# Substitutions in an antibody Fv against NusB

The target is the transcription antitermination protein NusB from Veillonella. Its site combines largely hydrophobic helical surfaces with neighbouring loops, one of them rich in acidic residues.

Target sequence: MRTKKNRREARQYAFQLLFANEFHSDQVDVQFPEGDIPKDMDTEYAKSIVQGVLANQNTLDQQLQPFCKSRKVEHLDKVDRTILRLALWEMTNDRESLEPSIAINEAIQLAKVFGSDASYKLVNAILDAYNKSK

Starting Fv: VH: QLQLQESGPGLVKPSETLTLTCTVSGGSISSSYYYWVWIRQPPGKGLEWIGHILGGGLTDYNPSLKSRVTVSVDTSKNQFSLKLNSVAATDTALYYCARESPRLLDPGIYIWGQGTLVTVSS VL: QSALTQPASVSGSPGQSITISCTGTSSDIGGFDFVSWYQQHPGKAPELMIYKVSNRPSGVSDRFSGSKSGNTASLTISGLQAEDEADYYCSSYAGRFRWVFGGGTKLTVL

The predicted pose of the binder on its target:
């Protein structure tokens, strides 16, 4: 029997690489530790998220901007912004987009783990408004 | 094979600044994937998480120590450091550096240094 | 004072099972499934025994198991052996990238 690779763990890993990129002038280095790699993490999905978000960052930010009201995307909390970019890419990528309710739920989970007490509400509000505008 | 080695003074006078350095071998400190952690253990007492730094420079600290602590990275030497200001006798402890596994996927501290004893005494 | 509460000591006889508790709050153990347990023998660095509440790293005996309910996590050691005599620490994610430790429990094997 083959176990399904874990995509929730892949999102958490991808989030951390994308978030760290906010503090580097260089490209995000995708490395996996020896001996403590999550046994069933979907490594290829994590890499696809990181590559997709970084290659499309300007477009993702432009798509998010109308739903951030008077705040510029560049001035959002970096944790919240990183989650929003990741979730929007998952919802809209051409190869394997997620059903919006799944992507929004996974974004809320990232916000609960990494964000402030208010983060998941903000993330939910923005992504739900985006999804309803389609 | 990754190894961590603490270095620094064994004795520090009260009110001075303690600086410890952790040298990383068998791996790169500049990876954005790992946290590099300082933990201390006062004699006969439990472990205390001091703080950590992500390879890209993000730090988080124990709130009770935040006003006095700084963790930094020197990528050219493959080292990270702890600076603790205004030390007192209560800062006497065995200090460990460690590498925290990839954050919140399989969180835990798998690789520890040997520890270095720091005594704060005049 | 530690953020997580553990009993100061526990004891058991060879072959028995023992359980060490670790109590926190809804902001750490209750809020996340990121509890770890460490074993520390005298003069040595701690060793990770359990992560993510119930997972064992490679090389850790299946006599060690972990669980949680509400704000309390538990480490259970079955088939107690003399080599299990050590200090045991729990640790939990406390949100916003921070971690906390318990005060430690001394296990004595009689």
């Amino acid at each position: 029997m083959r176990t399904k690779k874990n995509r929730r763990e892949a999102r958490q890993y991808a989030f951390q690489l994308l978030f760290a990129n906010e503090f580097h002038s260089d490209q995000v280095d995708v490395q996996f530790p020896e001996g403590d790699i999550p046994k069933d993490m979907d490594t290829e999905y994590a890499k696809s998220i990181v590559q997709g978000v970084l290659a499309n960052q300007n477009t993702l930010d432009q798509q998010l901007q109308p739903f951030c009201k008077s705040r510029k995307v560049e001035h959002l909390d970096k944790v919240d912004r990183t989650i929003l970019r990741l979730a929007l890419w998952e919802m809209t990528n051409d190869r394997e987009s997620l059903e919006p309710s799944i992507a929004i739920n996974e974004a809320i989970q990232l916000a609960k783990v990494f964000g402030s007490d208010a983060s998941y509400k903000l993330v939910n509000a923005i992504l739900d408004a985006y999804n309803k505008s389609k | 094979q990754l190894q961590l080695q603490e270095s620094g003074p064994g004795l520090v006078k009260p009110s001075e600044t303690l600086t410890l350095t952790c040298t990383v071998s068998g791996g790169s400190i500049s990876s954005s994937y790992y946290y590099w952690v300082w933990i201390r253990q006062p004699p006969g007492k439990g472990l205390e998480w001091i703080g950590h730094i992500l390879g890209g420079g993000l730090t988080d600290y124990n709130p009770s120590l935040k006003s006095r602590v700084t963790v930094s990275v020197d990528t050219s030497k493959n080292q990270f450091s702890l600076k603790l200001n205004s030390v007192a006798a209560t800062d006497t402890a065995l200090y460990y550096c460690a590498r925290e596994s990839p954050r919140l996927l399989d969180p835990g501290i798998y690789i520890w240094g040997q520890g270095t004893l720091v005594t704060v005494s005049s | 004072q530690s953020a997580l509460t553990q009993p100061a000591s526990v004891s058991g006889s060879p072959g028995q099972s023992i359980t060490i508790s670790c109590t926190g709050t809804s902001s750490d153990i209750g809020g996340f499934d990121f509890v770890s347990w460490y074993q520390q023998h005298p003069g040595k660095a701690p060793e990770l025994m359990i992560y993510k509440v119930s997972n064992r790293p490679s090389g850790v005996s299946d006599r060690f198991s972990g669980s949680k309910s509400g704000n309390t996590a538990s480490l259970t050691i079955s088939g107690l052996q003399a080599e299990d005599e050590a200090d045991y620490y729990c640790s939990s994610y406390a949100g916003r990238f921070r971690w906390v430790f318990g005060g430690g429990t001394k296990l004595t094997v009689l």

Every structure here is computed, and every gain or loss is an estimate rather than a measurement. H: and L: mark the binder's heavy and light chains, and target residues have no prefix. Numbering is sequential along each chain.

## 1. H:p.Leu58Ser

H:Leu58, in CDR-H2, rests against Phe19 and Phe23. The predicted verdict on serine is beneficial, and this becomes the working design. Serine keeps only the Phe23 contact, so a smaller side chain may fit more easily beside these rings.

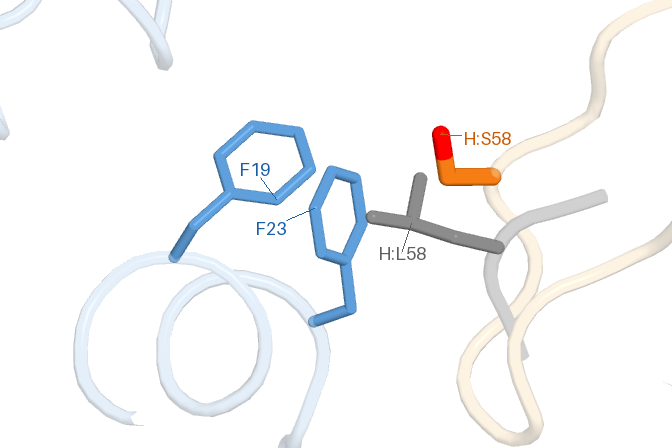
H:p.Leu58Ser near Phe19 and Phe23, with the old side chain gray, the new one orange and target residues blue. Each close-up shows one of several predicted models, with close polar atoms joined by dashes; only those that persist from model to model count as bonds in the text.

## 2. H:p.Arg103Leu

H:Arg103, in CDR-H3, lies against Tyr13 and hydrogen-bonds to the Asp36 backbone. Leucine leaves the modelled hold tighter and is carried forward.

The binder shifts, with H:Leu103 meeting Phe114 and hydrogen-bonding to Gln16 through its backbone. H:Leu104 gains Tyr13, while H:Ser32 loses His24, H:Leu54 loses Phe23, and H:Asp106 approaches the like-charged Asp36. Better hydrophobic seating of CDR-H3 probably outweighs these costs.

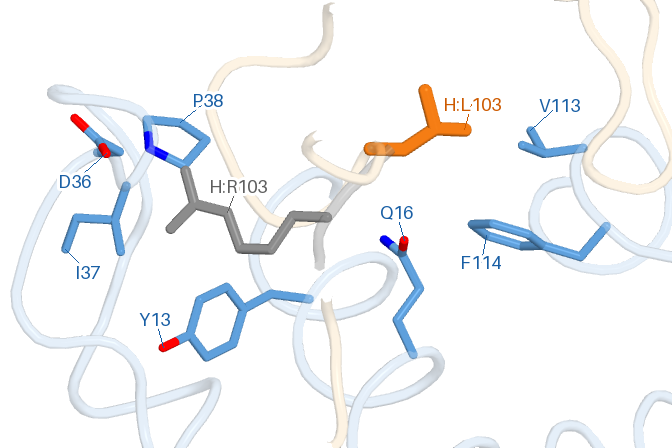
H:p.Arg103Leu with Tyr13, Gln16, Asp36 and Phe114.

## 3. H:p.Ser32Glu, H:p.Leu104Arg, L:p.Phe97Met

H:Ser32, in CDR-H1, has no stable partner. H:Leu104 touches Tyr13, Gln16, Leu17 and Pro33, and its backbone hydrogen-bonds to Gln16. L:Phe97, in CDR-L3, sits among Phe15, Phe19, Val79 and Phe114.

With these substitutions, the Fv is predicted to bind far more loosely than the working design, which stands. No reliable placement emerges. Burying a charge or losing the aromatic ring could be responsible, but the effects cannot be separated.

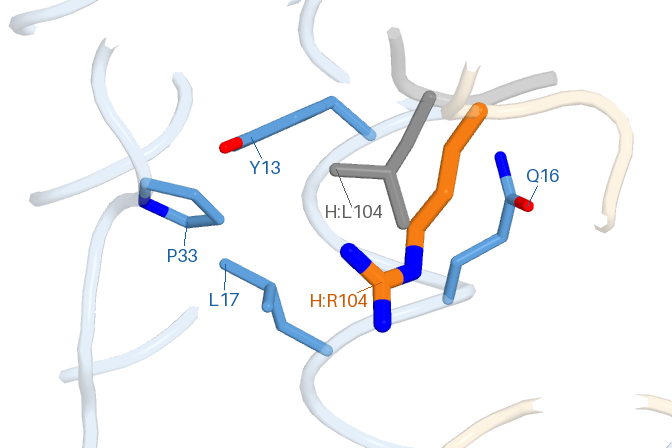
H:p.Leu104Arg with Tyr13, Gln16, Leu17 and Pro33.

## 4. H:p.Leu54Phe, L:p.Gly95Glu, L:p.Arg96Glu

H:Leu54, in CDR-H2, contacts Ala20. In CDR-L3, L:Gly95 grazes Val113 and L:Arg96 lies along Gly115 and Ser116. Built from the working design, this variant is computed to be the far weaker binder and is dropped. Its orientation is uncertain, so crowding at Ala20 and added negative charge in CDR-L3 remain only possibilities.

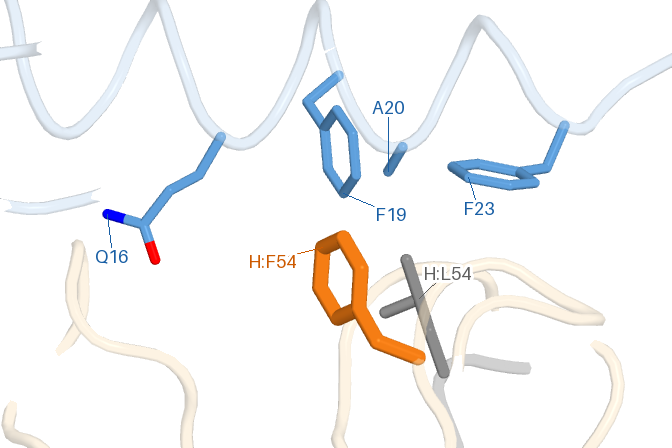
H:p.Leu54Phe laid onto the earlier design's pose, with Gln16, Phe19, Ala20 and Phe23.

## 5. H:p.Leu54Ile, H:p.Leu104His, H:p.Leu105Tyr

H:Leu54 meets Ala20, H:Leu104 nestles among Tyr13, Gln16, Leu17 and Pro33, and H:Leu105 also touches Pro33. The combination is predicted to be strongly detrimental and is not kept. It yields no dependable complex. Two rings may fit poorly in place of the CDR-H3 leucines, though no single substitution can be blamed.

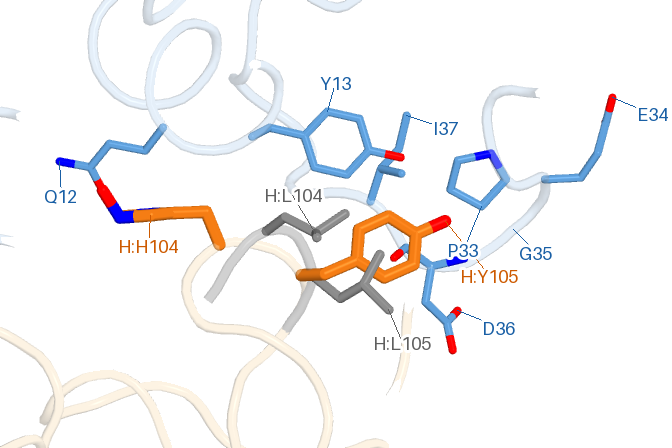
H:p.Leu104His and H:p.Leu105Tyr with Gln12, Tyr13 and Pro33 through Ile37.

## 6. H:p.Ser58Leu

H:Ser58 touches Phe23. Restoring leucine leaves the expected hold far looser, so serine stays. The binder cannot be placed with confidence, but the direction agrees with design 1, again suggesting that leucine is too bulky here.

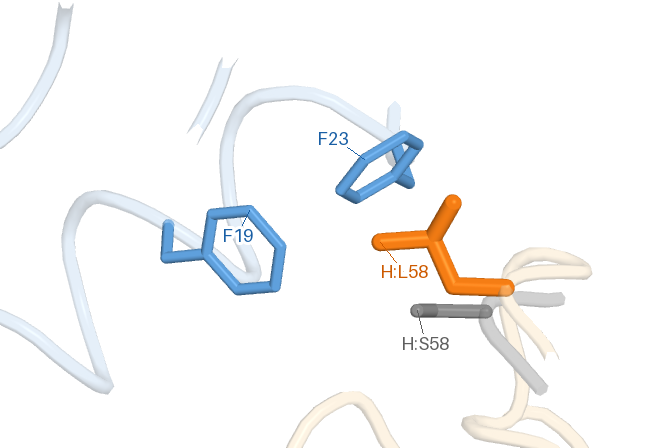
H:p.Ser58Leu with Phe19 and Phe23.

## 7. H:p.Tyr33Arg

H:Tyr33, in CDR-H1, leans on Leu17 and Pro33. With arginine, predicted binding is much looser, and tyrosine is retained. Arginine keeps Pro33 but loses Leu17, probably because a flexible, charged chain covers this nonpolar patch less well than a ring.

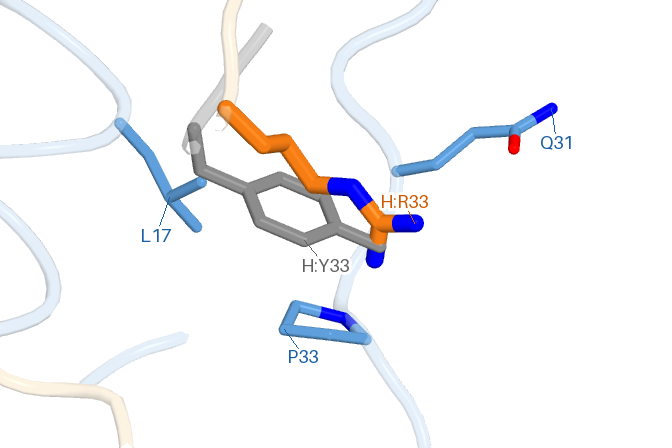
H:p.Tyr33Arg with Leu17, Gln31 and Pro33.

## 8. L:p.Phe32Thr

L:Phe32, in CDR-L1, presses against Val113. The threonine variant is modelled as a far weaker binder than the working design and is set aside. No trustworthy binding mode results. Threonine may be too short to cover the valine.

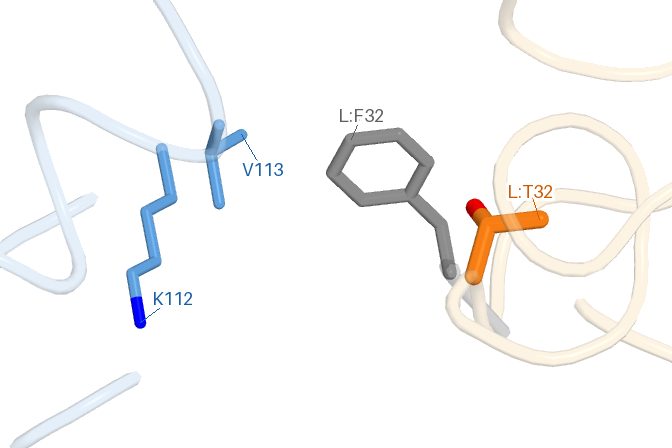
L:p.Phe32Thr with Lys112 and Val113.

## 9. L:p.Arg96Thr

L:Arg96 runs along Gly115 and Ser116. The computed verdict on threonine is strongly detrimental, so arginine remains. Threonine only brushes Val113 through Ser116, suggesting that this loop needs arginine's reach and perhaps its charge.

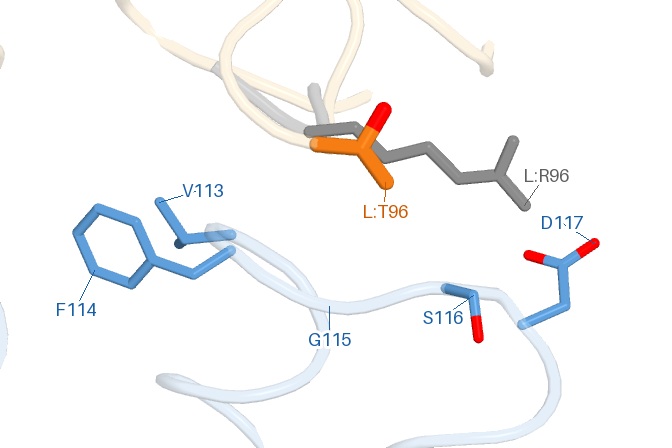
L:p.Arg96Thr with Val113 through Asp117.

## 10. H:p.Leu105Thr

H:Leu105, in CDR-H3, rests on Pro33. Threonine leaves the predicted hold looser and is not adopted. It gives up Pro33 and scarcely reaches Asp36, so the likely cost is a contact lost without a useful replacement.

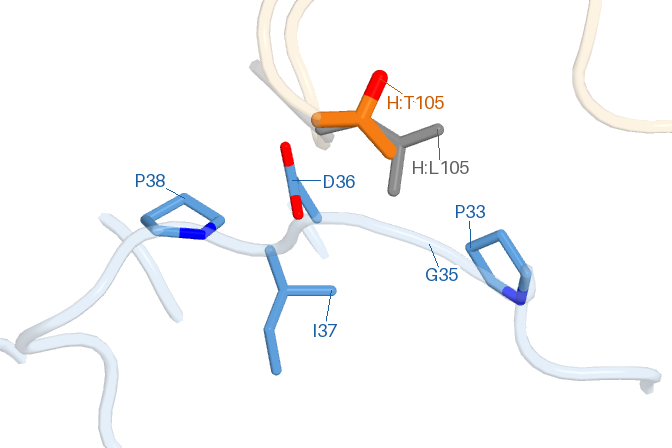
H:p.Leu105Thr with Pro33 and Gly35 through Pro38.

## 11. L:p.Tyr93Ile

L:Tyr93, in CDR-L3, lies against Val113 and hydrogen-bonds to its backbone. With isoleucine, the Fv is expected to bind far more loosely, and the working design is unchanged. The new contacts are uncertain, but isoleucine lacks both the ring and the hydroxyl, and either loss could matter.

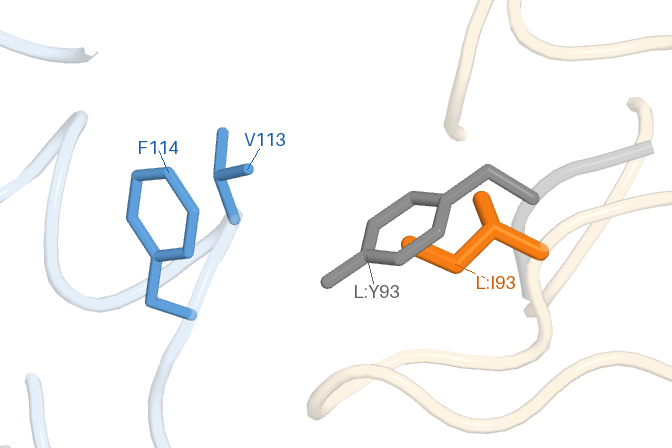
L:p.Tyr93Ile with Val113 and Phe114.

## 12. H:p.Pro102Ser

H:Pro102, in CDR-H3, makes only glancing contact with Gln16. Built from the working design, the serine variant is the much weaker binder in prediction and is discarded. It finds no convincing position on NusB. So slight a contact does not explain the loss, and proline may instead hold the loop in shape.

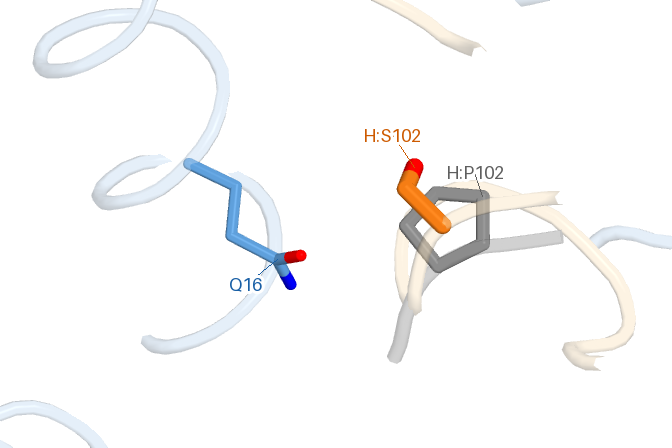
H:p.Pro102Ser with Gln16.

## 13. H:p.Gly56Val, H:p.Leu105Asn, H:p.Asp106Trp

H:Gly56, in CDR-H2, skims Phe23, and H:Leu105 contacts Pro33. H:Asp106 shares a backbone-to-backbone hydrogen bond with Asp36, their negative charges close together. The predicted verdict is beneficial, and all three substitutions enter the working design.

The binder shifts again. H:Trp106 spreads over Tyr13 and Pro33 through Pro38, hydrogen-bonding to the Asp36 backbone. H:Asn105 meets Glu9, while H:Val56 has no consistent partner. H:Leu54 gains Phe19 and Phe23, and the H:Pro102 backbone bonds to Gln16, although H:Leu103 loses Phe114 and H:Leu104 loses Tyr13. Trading charge repulsion for broad aromatic contact plausibly helps, but tryptophan's share is not isolated.

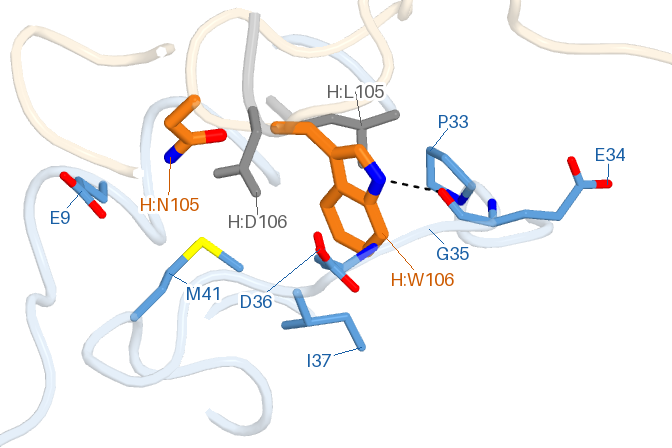
H:p.Asp106Trp and H:p.Leu105Asn with Glu9, Pro33 through Ile37, and Met41.

## 14. H:p.Ser31His, L:p.Phe32Met, L:p.Gly95Ile

H:Ser31, in CDR-H1, lightly touches His24. L:Phe32 sits against Val113, which L:Gly95 just reaches. These substitutions leave the modelled hold far looser and are not carried forward. The complex is poorly defined. Disturbed packing around Val113 would fit design 8, though any of the three could contribute.

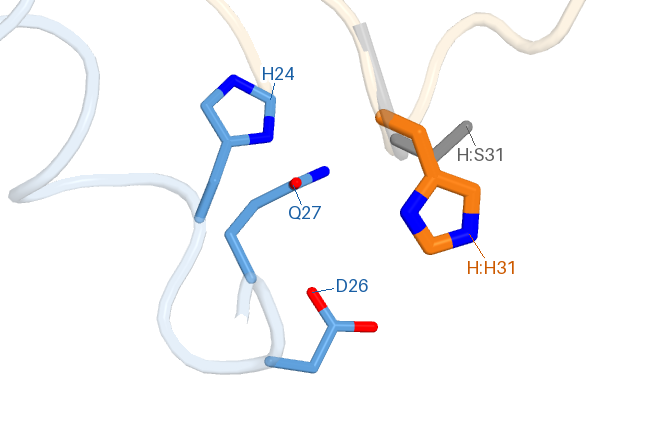
H:p.Ser31His laid onto the earlier design's pose, with His24, Asp26 and Gln27.

## 15. H:p.Asn105Leu

H:Asn105 lies against Glu9. With leucine restored, predicted binding is looser, so asparagine stays. Leucine contacts Tyr13 instead, and H:Ser32 gains His24. However, hydrogen bonds disappear between H:Pro102 and Gln16, and from H:Trp106 and L:Ser58 to Asp36. This isolates a benefit of asparagine in this background, probably through a loop position that supports those bonds.

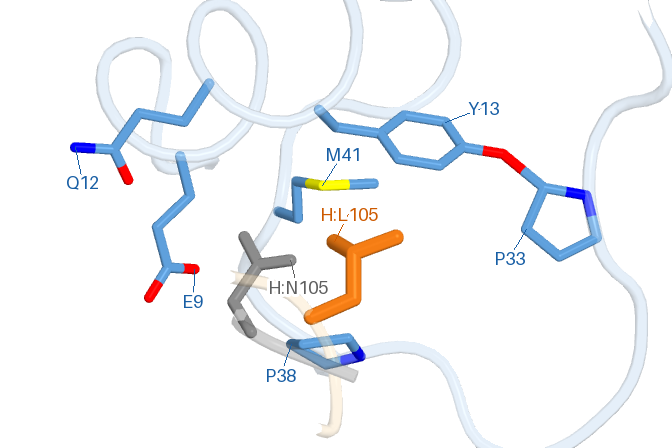
H:p.Asn105Leu with Glu9, Gln12, Tyr13, Pro33, Pro38 and Met41.

## The resulting design and what NusB favors

Design 13 is the best overall and is predicted to bind far better than the start. It carries H:p.Gly56Val, H:p.Leu58Ser, H:p.Arg103Leu, H:p.Leu105Asn and H:p.Asp106Trp.

Final Fv: VH: QLQLQESGPGLVKPSETLTLTCTVSGGSISSSYYYWVWIRQPPGKGLEWIGHILGVGSTDYNPSLKSRVTVSVDTSKNQFSLKLNSVAATDTALYYCARESPLLNWPGIYIWGQGTLVTVSS VL: QSALTQPASVSGSPGQSITISCTGTSSDIGGFDFVSWYQQHPGKAPELMIYKVSNRPSGVSDRFSGSKSGNTASLTISGLQAEDEADYYCSSYAGRFRWVFGGGTKLTVL

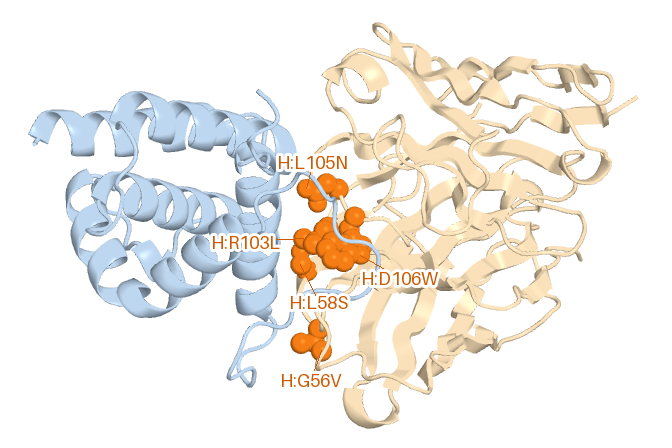
The final complex, with the target pale blue, the binder pale orange and side chains that differ from the start as orange spheres.

The predictions favor a largely hydrophobic CDR-H3, with H:Leu103 against Tyr13 and Pro33, H:Leu104 against Phe114, and the backbones of H:Pro102 and H:Leu104 bonding to Gln16. Polar H:Asn105 is preferred beside Glu9 when H:Trp106 covers the acidic loop. Neither that tryptophan nor H:Val56 is tested alone.

Around this core, they favor rings on nonpolar surfaces: H:Tyr33 on Leu17, and L:Phe32 and L:Tyr93 on Val113. Long L:Arg96 suits Gly115 and Ser116, and small H:Ser58 suits Phe23. H:Leu54 and L:Phe97 contact the target's phenylalanines and L:Lys52 forms a salt bridge with Glu9, though their individual contributions are untested.

The predictions argue against leucine at H:58, arginine at H:33 or H:103, removing H:Pro102, or stripping the rings from Val113. More tentatively, they disfavor an acidic side chain beside Asp36.